# Variants of a minibinder against a Sulfurihydrogenibium SCP2 domain-containing protein

Our target is an SCP2 domain-containing protein from Sulfurihydrogenibium.

Here is the target sequence: MIDQEIKHLEELVEKINNEHKHKLNNVSEPIFLTVVLSNDSKVDVEINKHGVKILKHLEQKEFEIKNHVTISYKQLKKSLENKANIIRYLMSGKVRVKGNLKYILDVLSEL

And here is the starting binder: SEEELLEAIEEYGKPIIESYKKQYKKNPEDENVKEFIEDLKKKIAEYKELGEYKLAEKVQKVLDYILSD

Co-folded model of the target and the binder:
Amino acid sequence: MIDQEIKHLEELVEKINNEHKHKLNNVSEPIFLTVVLSNDSKVDVEINKHGVKILKHLEQKEFEIKNHVTISYKQLKKSLENKANIIRYLMSGKVRVKGNLKYILDVLSEL
Amino acid sequence: SEEELLEAIEEYGKPIIESYKKQYKKNPEDENVKEFIEDLKKKIAEYKELGEYKLAEKVQKVLDYILSD
């Protein structure tokens, strides 16, 4: 059974791909987003120049992930409502970032 | 390193930090600004408890900036 949070993430990804995909043309390296759900399960999302997709439960641990963001679903929602929350959560440690922060923020701000 | 992360956040988040400062001047009781201020205070206390005084000072500078004239 798909819970409400997973369904909302799928709808968000579809909306981004339908409305904002052209803004990803300049994405040079993929960005990986791990969304921690309210039950502590995790959904992995890849952002690249071809679009945004929810990753299947495949083993990708052998790949070096250069740009990775970890955020809870609740904080993701609040950040979509007000992008200023991203800075707040980064400073408080509620959002974790690995990789090129400038690049990551530039890409995410377009979405 | 965490020090490098804080420096990057401060530099690249500057327009957003400026927005919080302006909003604080207009309305010190704004819930978004109050929540950010409380999050910063909590992080400063956390760093001090861990003995990370340089990191605490970096966060304190951001807080002081938001509260300053």

All the structures and binding changes we discuss are computed predictions, and none is measured.

1. We begin with F36Y, in the binder's second helix, where Phe36 rests against the target's Arg88 and Met91. With this mutation in place, the binder is predicted to bind less well. The model cannot place it reliably, so we have no new contacts to inspect. Tyrosine adds only a hydroxyl, which may be costly to bury beside a methionine. The starting sequence remains our working design, the best so far and the one we build on.

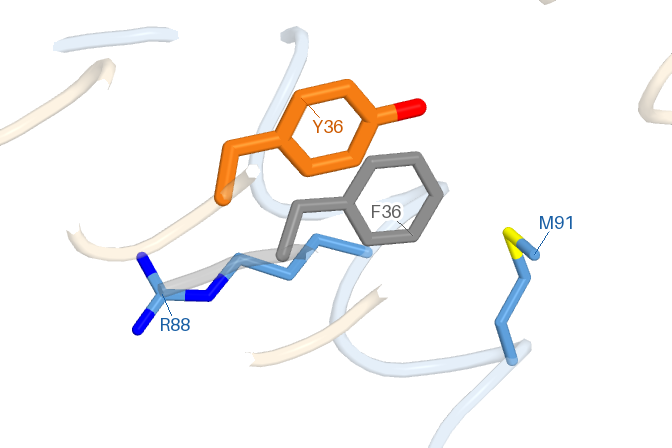
F36Y beside target Arg88 and Met91, with the old side chain in gray, the new one in orange and target residues in blue. Only one of the repeated predictions is pictured each time, with dashes for its possible hydrogen bonds; the text counts only contacts that most of the models share.

2. G13Y is in the first helix, where Gly13 just grazes the target's Ile87. This design is predicted to underperform the working design, and we set it aside. No dependable bound arrangement emerges. Glycine has no side chain, so perhaps the helix lies too close to the target here to admit a ring.

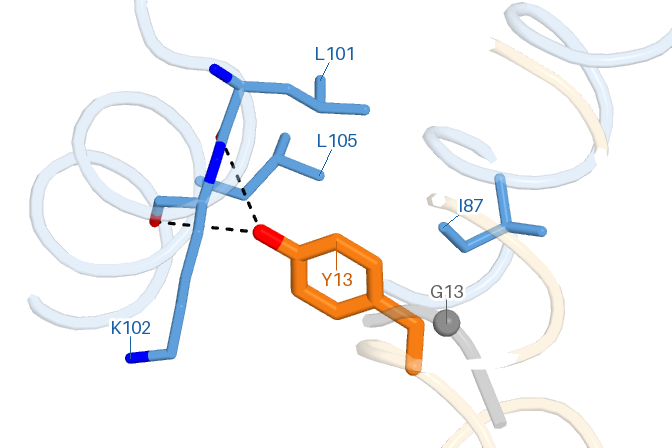
G13Y with target Ile87, Leu101, Lys102 and Leu105.

3. K43F replaces a second-helix lysine that leans on the target's Ser92. Were the binder to take on this mutation, we would expect a loss of binding, so Lys43 stays. The complex is uncertain, but a rigid, nonpolar ring may suit the space beside that serine less well than a flexible lysine.

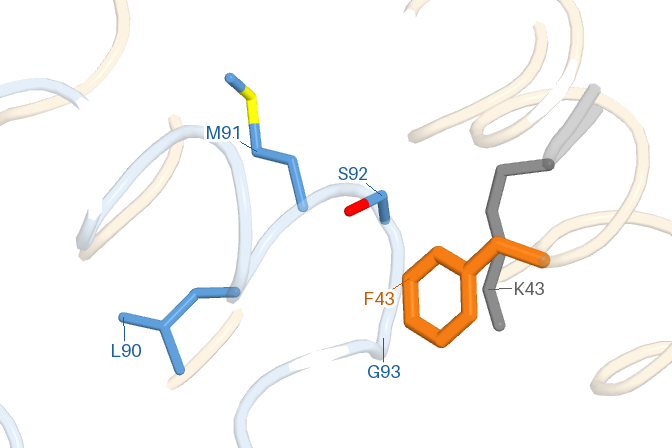
K43F with target Leu90, Met91, Ser92 and Gly93.

4. Back in the first helix, A8E changes an alanine that only brushes the target's Leu101. With A8E, predicted binding improves greatly, and this becomes the working design. Yet Glu8 makes the same faint contact, so the contacts don't explain the gain. A charged side chain may simply suit a position near solvent, though that is a guess.

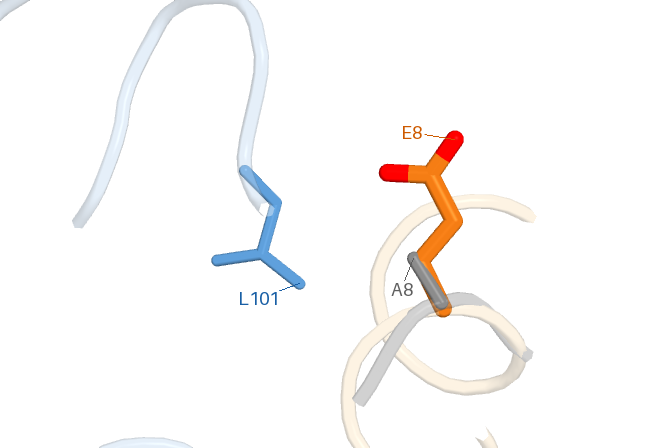
A8E beside target Leu101.

5. Now we see K43F with Glu8 present, and Lys43 again starts out against the target's Ser92. This variant's computed binding is far weaker than that of the working design. Once more the model finds no convincing placement. Phenylalanine has fared poorly in both backgrounds, which suggests a problem local to position 43, and we keep the lysine.

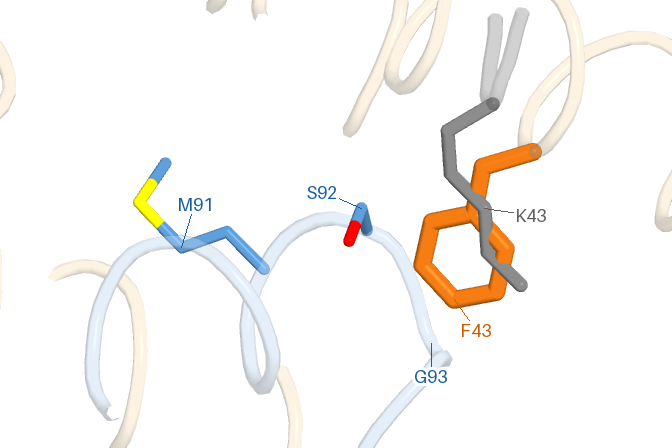
K43F with target Met91, Ser92 and Gly93.

6. E8L exchanges the glutamate that skims the target's Leu101 for a leucine. On the model's evidence, the binder plausibly binds far worse, so Glu8 stays. We might imagine the two leucines packing together, but there is no trustworthy complex to support that. With alanine and leucine both well behind glutamate, polarity or negative charge seems to matter here.

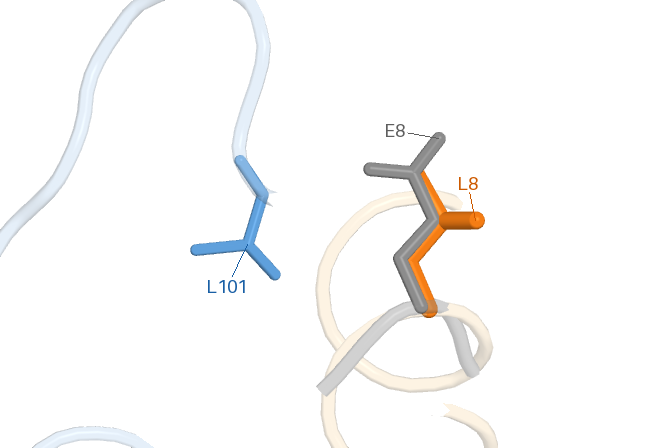
E8L beside target Leu101.

7. Further along the first helix comes Y20D. Tyr20 makes only glancing contact with the target's Ala84, Asn85 and Arg88. With Y20D in place, the binder outperforms the working design in the prediction, and we carry it forward. Asp20 forms a salt bridge with Arg88, while the binder's Glu35 and Asp39 give up theirs to that arginine. Binder residues Glu8, Ile9 and Tyr12 also gain packing against target Leu101, Met91 and Ile87, respectively. The new charge pair may help seat the whole first helix.

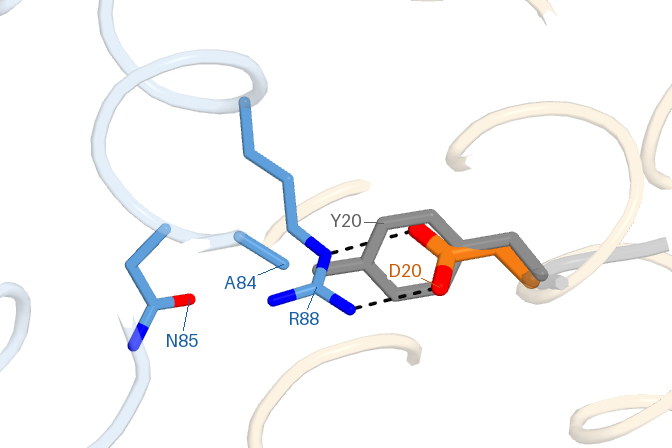
Y20D with target Ala84, Asn85 and Arg88.

8. L40K alters the second helix, where Leu40 sits against the target's Met91. Were we to adopt it, the modelled result would be a large loss of binding, so we keep Leu40. Lys40 finds no lasting partner. The binder's Leu5 and Tyr12 pick up target Leu101, but Ile9 loses it, Tyr12 loses a hydrogen bond to target Asp106, and Lys43 leaves target Ser92. A charge probably fits badly in the nonpolar surroundings of Met91.

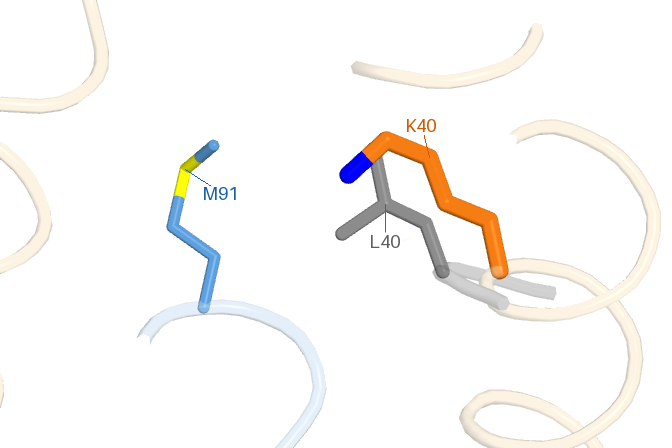
L40K beside target Met91.

9. F36W returns us to the phenylalanine lying against the target's Arg88 and Met91. With F36W, predicted binding weakens, and Phe36 stays. Trp36 keeps both contacts and adds a hydrogen bond to the Arg88 backbone, while binder Leu5 reaches target Leu101 and binder Glu10 reaches Met91. Those gains don't explain the loss. Since tyrosine also falls short, the site may prefer a smaller, wholly nonpolar ring.

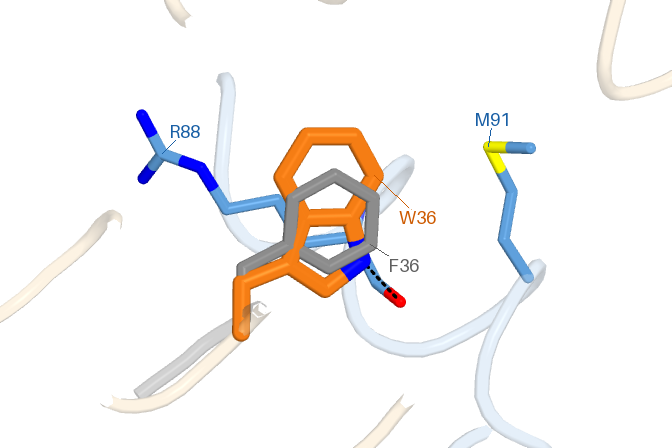
F36W with target Arg88 and Met91.

10. L40W puts tryptophan in place of the leucine that contacts the target's Met91. The computed binding of this variant is far weaker than that of the working design, which we retain. Its position on the target is unresolved. Tryptophan is hydrophobic but bulky, so together with the lysine result, this suggests that position 40 needs both nonpolar character and moderate size.

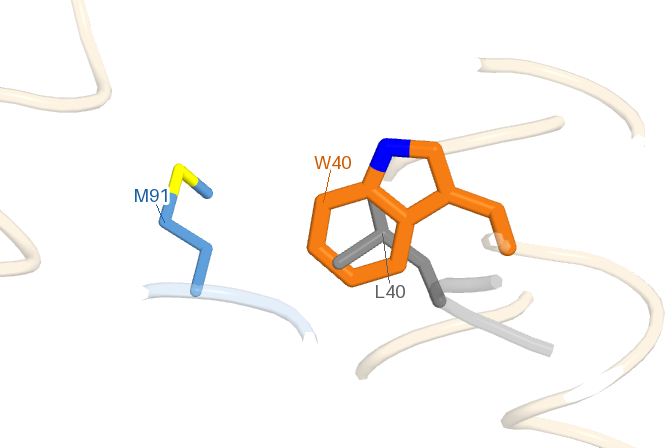
L40W beside target Met91.

11. Next door is D39T. Asp39 lies against the target's Lys94 and forms a salt bridge with it. With threonine there, the binder is expected to bind worse, so we keep Asp39. Thr39 still touches Lys94, and binder Leu5 gains contact with target Leu101, but the salt bridge is gone. Losing that charge pair is the likely cost.

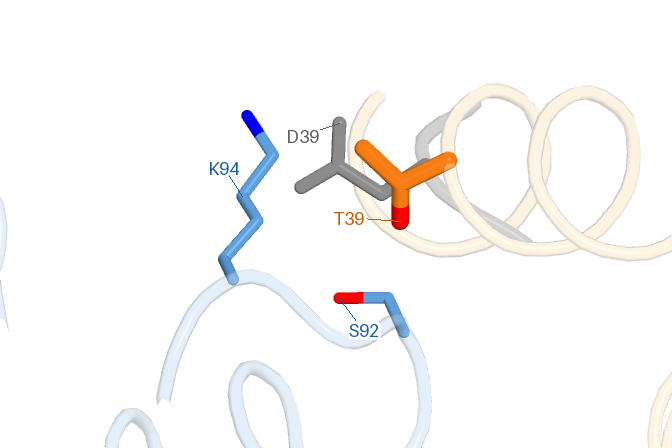
D39T with target Ser92 and Lys94.

12. Y12L changes a first-helix tyrosine that contacts the target's Ile87, Lys102 and Leu105 and hydrogen-bonds to its Asp106. With Y12L in place, the binder roughly matches the working design in predicted binding. Leu12 settles against target Leu101 and Lys102, without the hydrogen bond. Either the new packing compensates or the tyrosine's contacts contribute little. We continue with Tyr12.

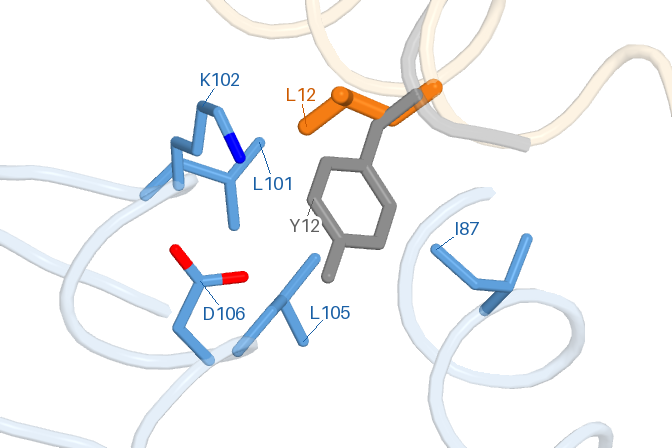
Y12L with target Ile87, Leu101, Lys102, Leu105 and Asp106.

13. D20I replaces the aspartate paired with the target's Arg88. Were the binder to take on D20I, predicted binding would fall, so Asp20 stays. Ile20 has no consistent target contact, and Arg88 instead engages the binder's Glu35 and Asp39. Binder Tyr12 shifts from target Ile87 and Leu105 to Leu101, which Glu8 loses. This partly reverses the changes seen with Y20D, supporting the idea that the salt bridge positions the first helix.

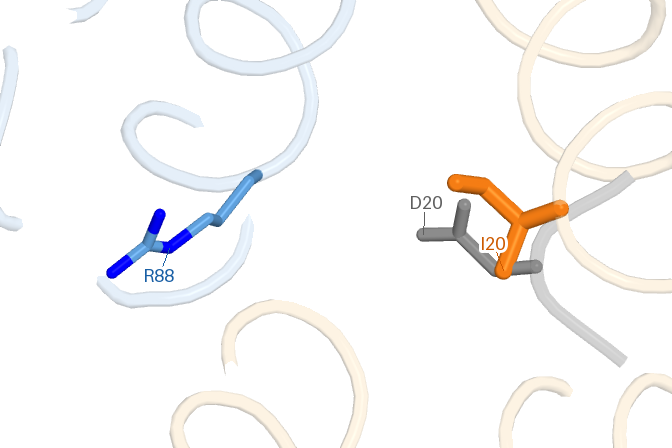
D20I beside target Arg88.

14. E10I is also in the first helix, where Glu10 hardly reaches the target's Met91. With E10I, modelled binding improves, and the mutation joins the working design. Ile10 packs against Met91, and the binder's Leu5 gains contact with Val97 on a target strand. A branched hydrocarbon probably covers the methionine better than a carboxylate can.

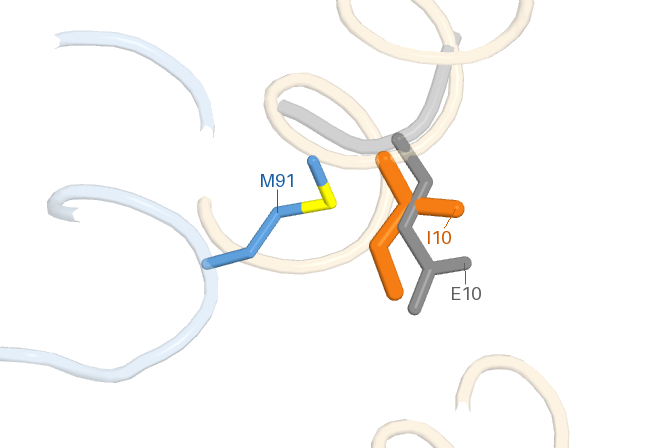
E10I beside target Met91.

15. One helical turn along, G13N changes the glycine that now lightly touches the target's Ile87 and Met91. This variant's predicted binding is far weaker than that of the working design, so Gly13 stays. Asn13 contacts both residues and hydrogen-bonds to the Ile87 backbone. Binder Tyr12 and Asp39 gain target Leu101 and Ser92, but binder Leu5, Ile9 and Tyr12 lose target Val97, Leu101 and Ile87, respectively. As with tyrosine, added bulk may keep the helix from lying close.

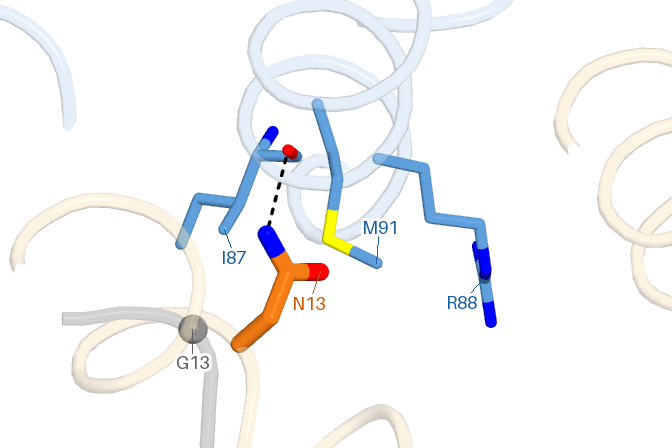
G13N with target Ile87, Arg88 and Met91.

16. E35Y replaces a second-helix glutamate that now forms salt bridges with the target's Lys78 and Lys94. By the model's estimate, the binder plausibly binds about as well as before. Tyr35 makes no persistent contact, so those bridges seem to add little, perhaps because water competes for the charges. The working design keeps Glu35.

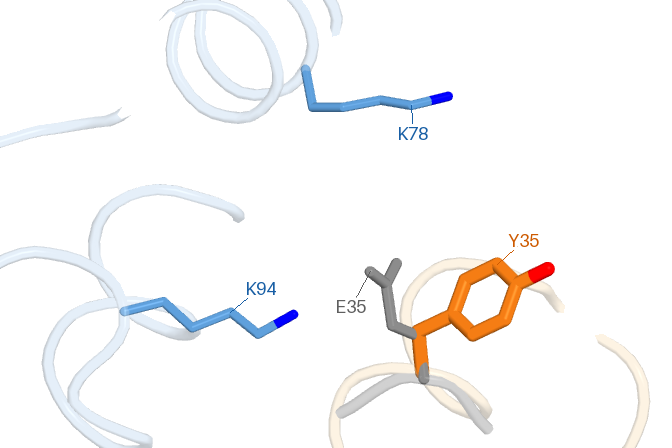
E35Y with target Lys78 and Lys94.

17. Y12K revisits Tyr12, which at this point rests on the target's Ile87 and Leu105. With lysine in place, the binder is predicted to be about level with the working design, which stays as it is. Lys12 lies against target Lys102 instead. Aromatic, aliphatic and charged residues all fare similarly here, suggesting a tolerant position.

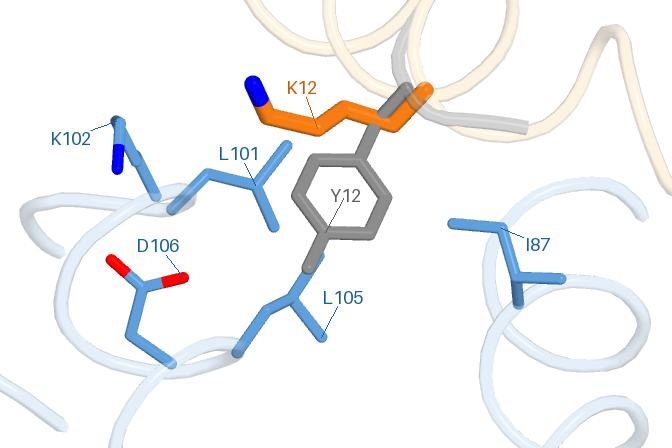
Y12K with target Ile87, Leu101, Lys102, Leu105 and Asp106.

18. D39I changes the aspartate that touches and pairs with the target's Lys94. Were we to accept it, the expected result would be weaker binding, so we retain Asp39. Ile39 contacts target Tyr89, Ser92 and Lys94 but cannot form a salt bridge, and binder Ile10 loses target Met91. As with threonine, packing apparently does not make up for the missing charge.

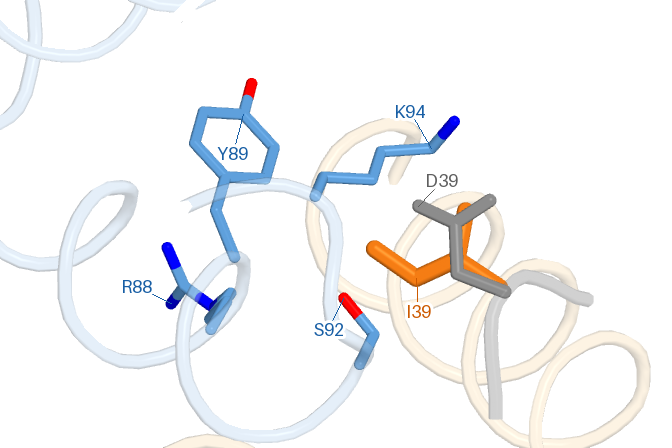
D39I with target Arg88, Tyr89, Ser92 and Lys94.

19. D20W puts tryptophan where Asp20 forms its salt bridge with the target's Arg88. With D20W, computed binding weakens, and Asp20 stays. Trp20 spreads over target Ala84, Ile87 and Arg88. The binder's Glu35 and Asp39 pair with Arg88 again, and its Val62 reaches target Met91. However, binder Leu5, Glu8 and Ile9 lose target Val97, Leu101 and Met91, respectively. Aspartate seems to seat this helix better than tyrosine, isoleucine or tryptophan does.

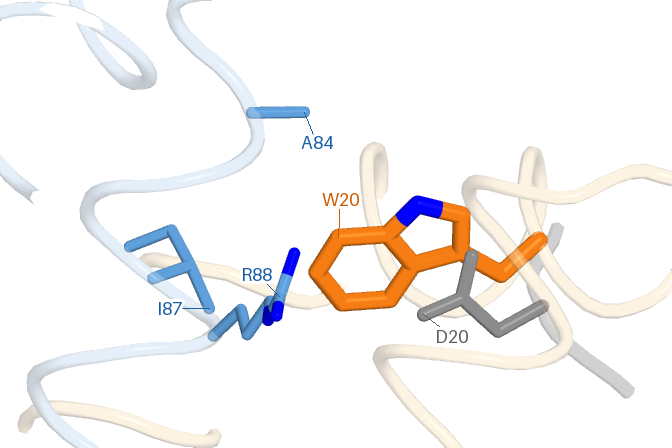
D20W with target Ala84, Ile87 and Arg88.

The best design in this series is therefore design 14, carrying A8E, Y20D and E10I. It is predicted to bind far better than the starting binder, and its interface is modelled with confidence.

Here is its sequence: SEEELLEEIIEYGKPIIESDKKQYKKNPEDENVKEFIEDLKKKIAEYKELGEYKLAEKVQKVLDYILSD

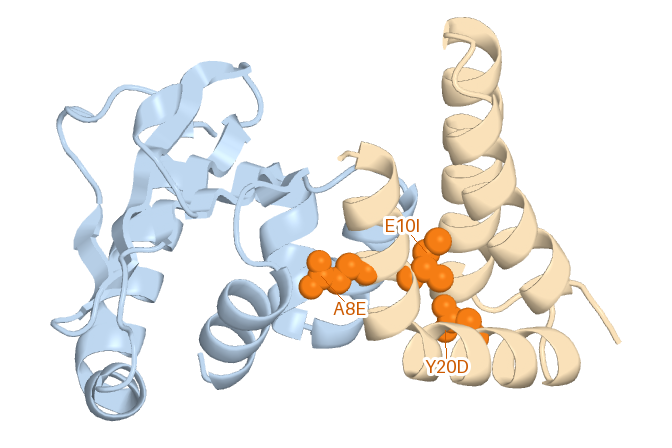
The whole final complex, with the target in pale blue, the binder in pale orange and the side chains changed by A8E, Y20D and E10I as orange spheres.

So what does this target want? The predictions favor a close-fitting, nonpolar surround for its Met91, supplied by the binder's Ile9, Ile10, Ile17, Phe36 and Leu40. They favor glycine at binder position 13, probably to let the first helix approach. Binder Leu5 and Ile16 extend the packing to target Val97 and Ile87, though neither position is varied here.

The predictions also favor acidic side chains at binder positions 20 and 39, facing target Arg88 and Lys94. Glutamate at binder position 8 matters greatly, for reasons the contacts leave open, and lysine is preferred to phenylalanine at 43. Positions 12 and 35 tolerate the substitutions tried.

What the predictions would have us avoid in the binder is bulk at 13, a larger or more polar ring at 36, a positive charge or a large ring at 40, and uncharged replacements for the acids at 8, 20 and 39, even when the replacement touches more of the target.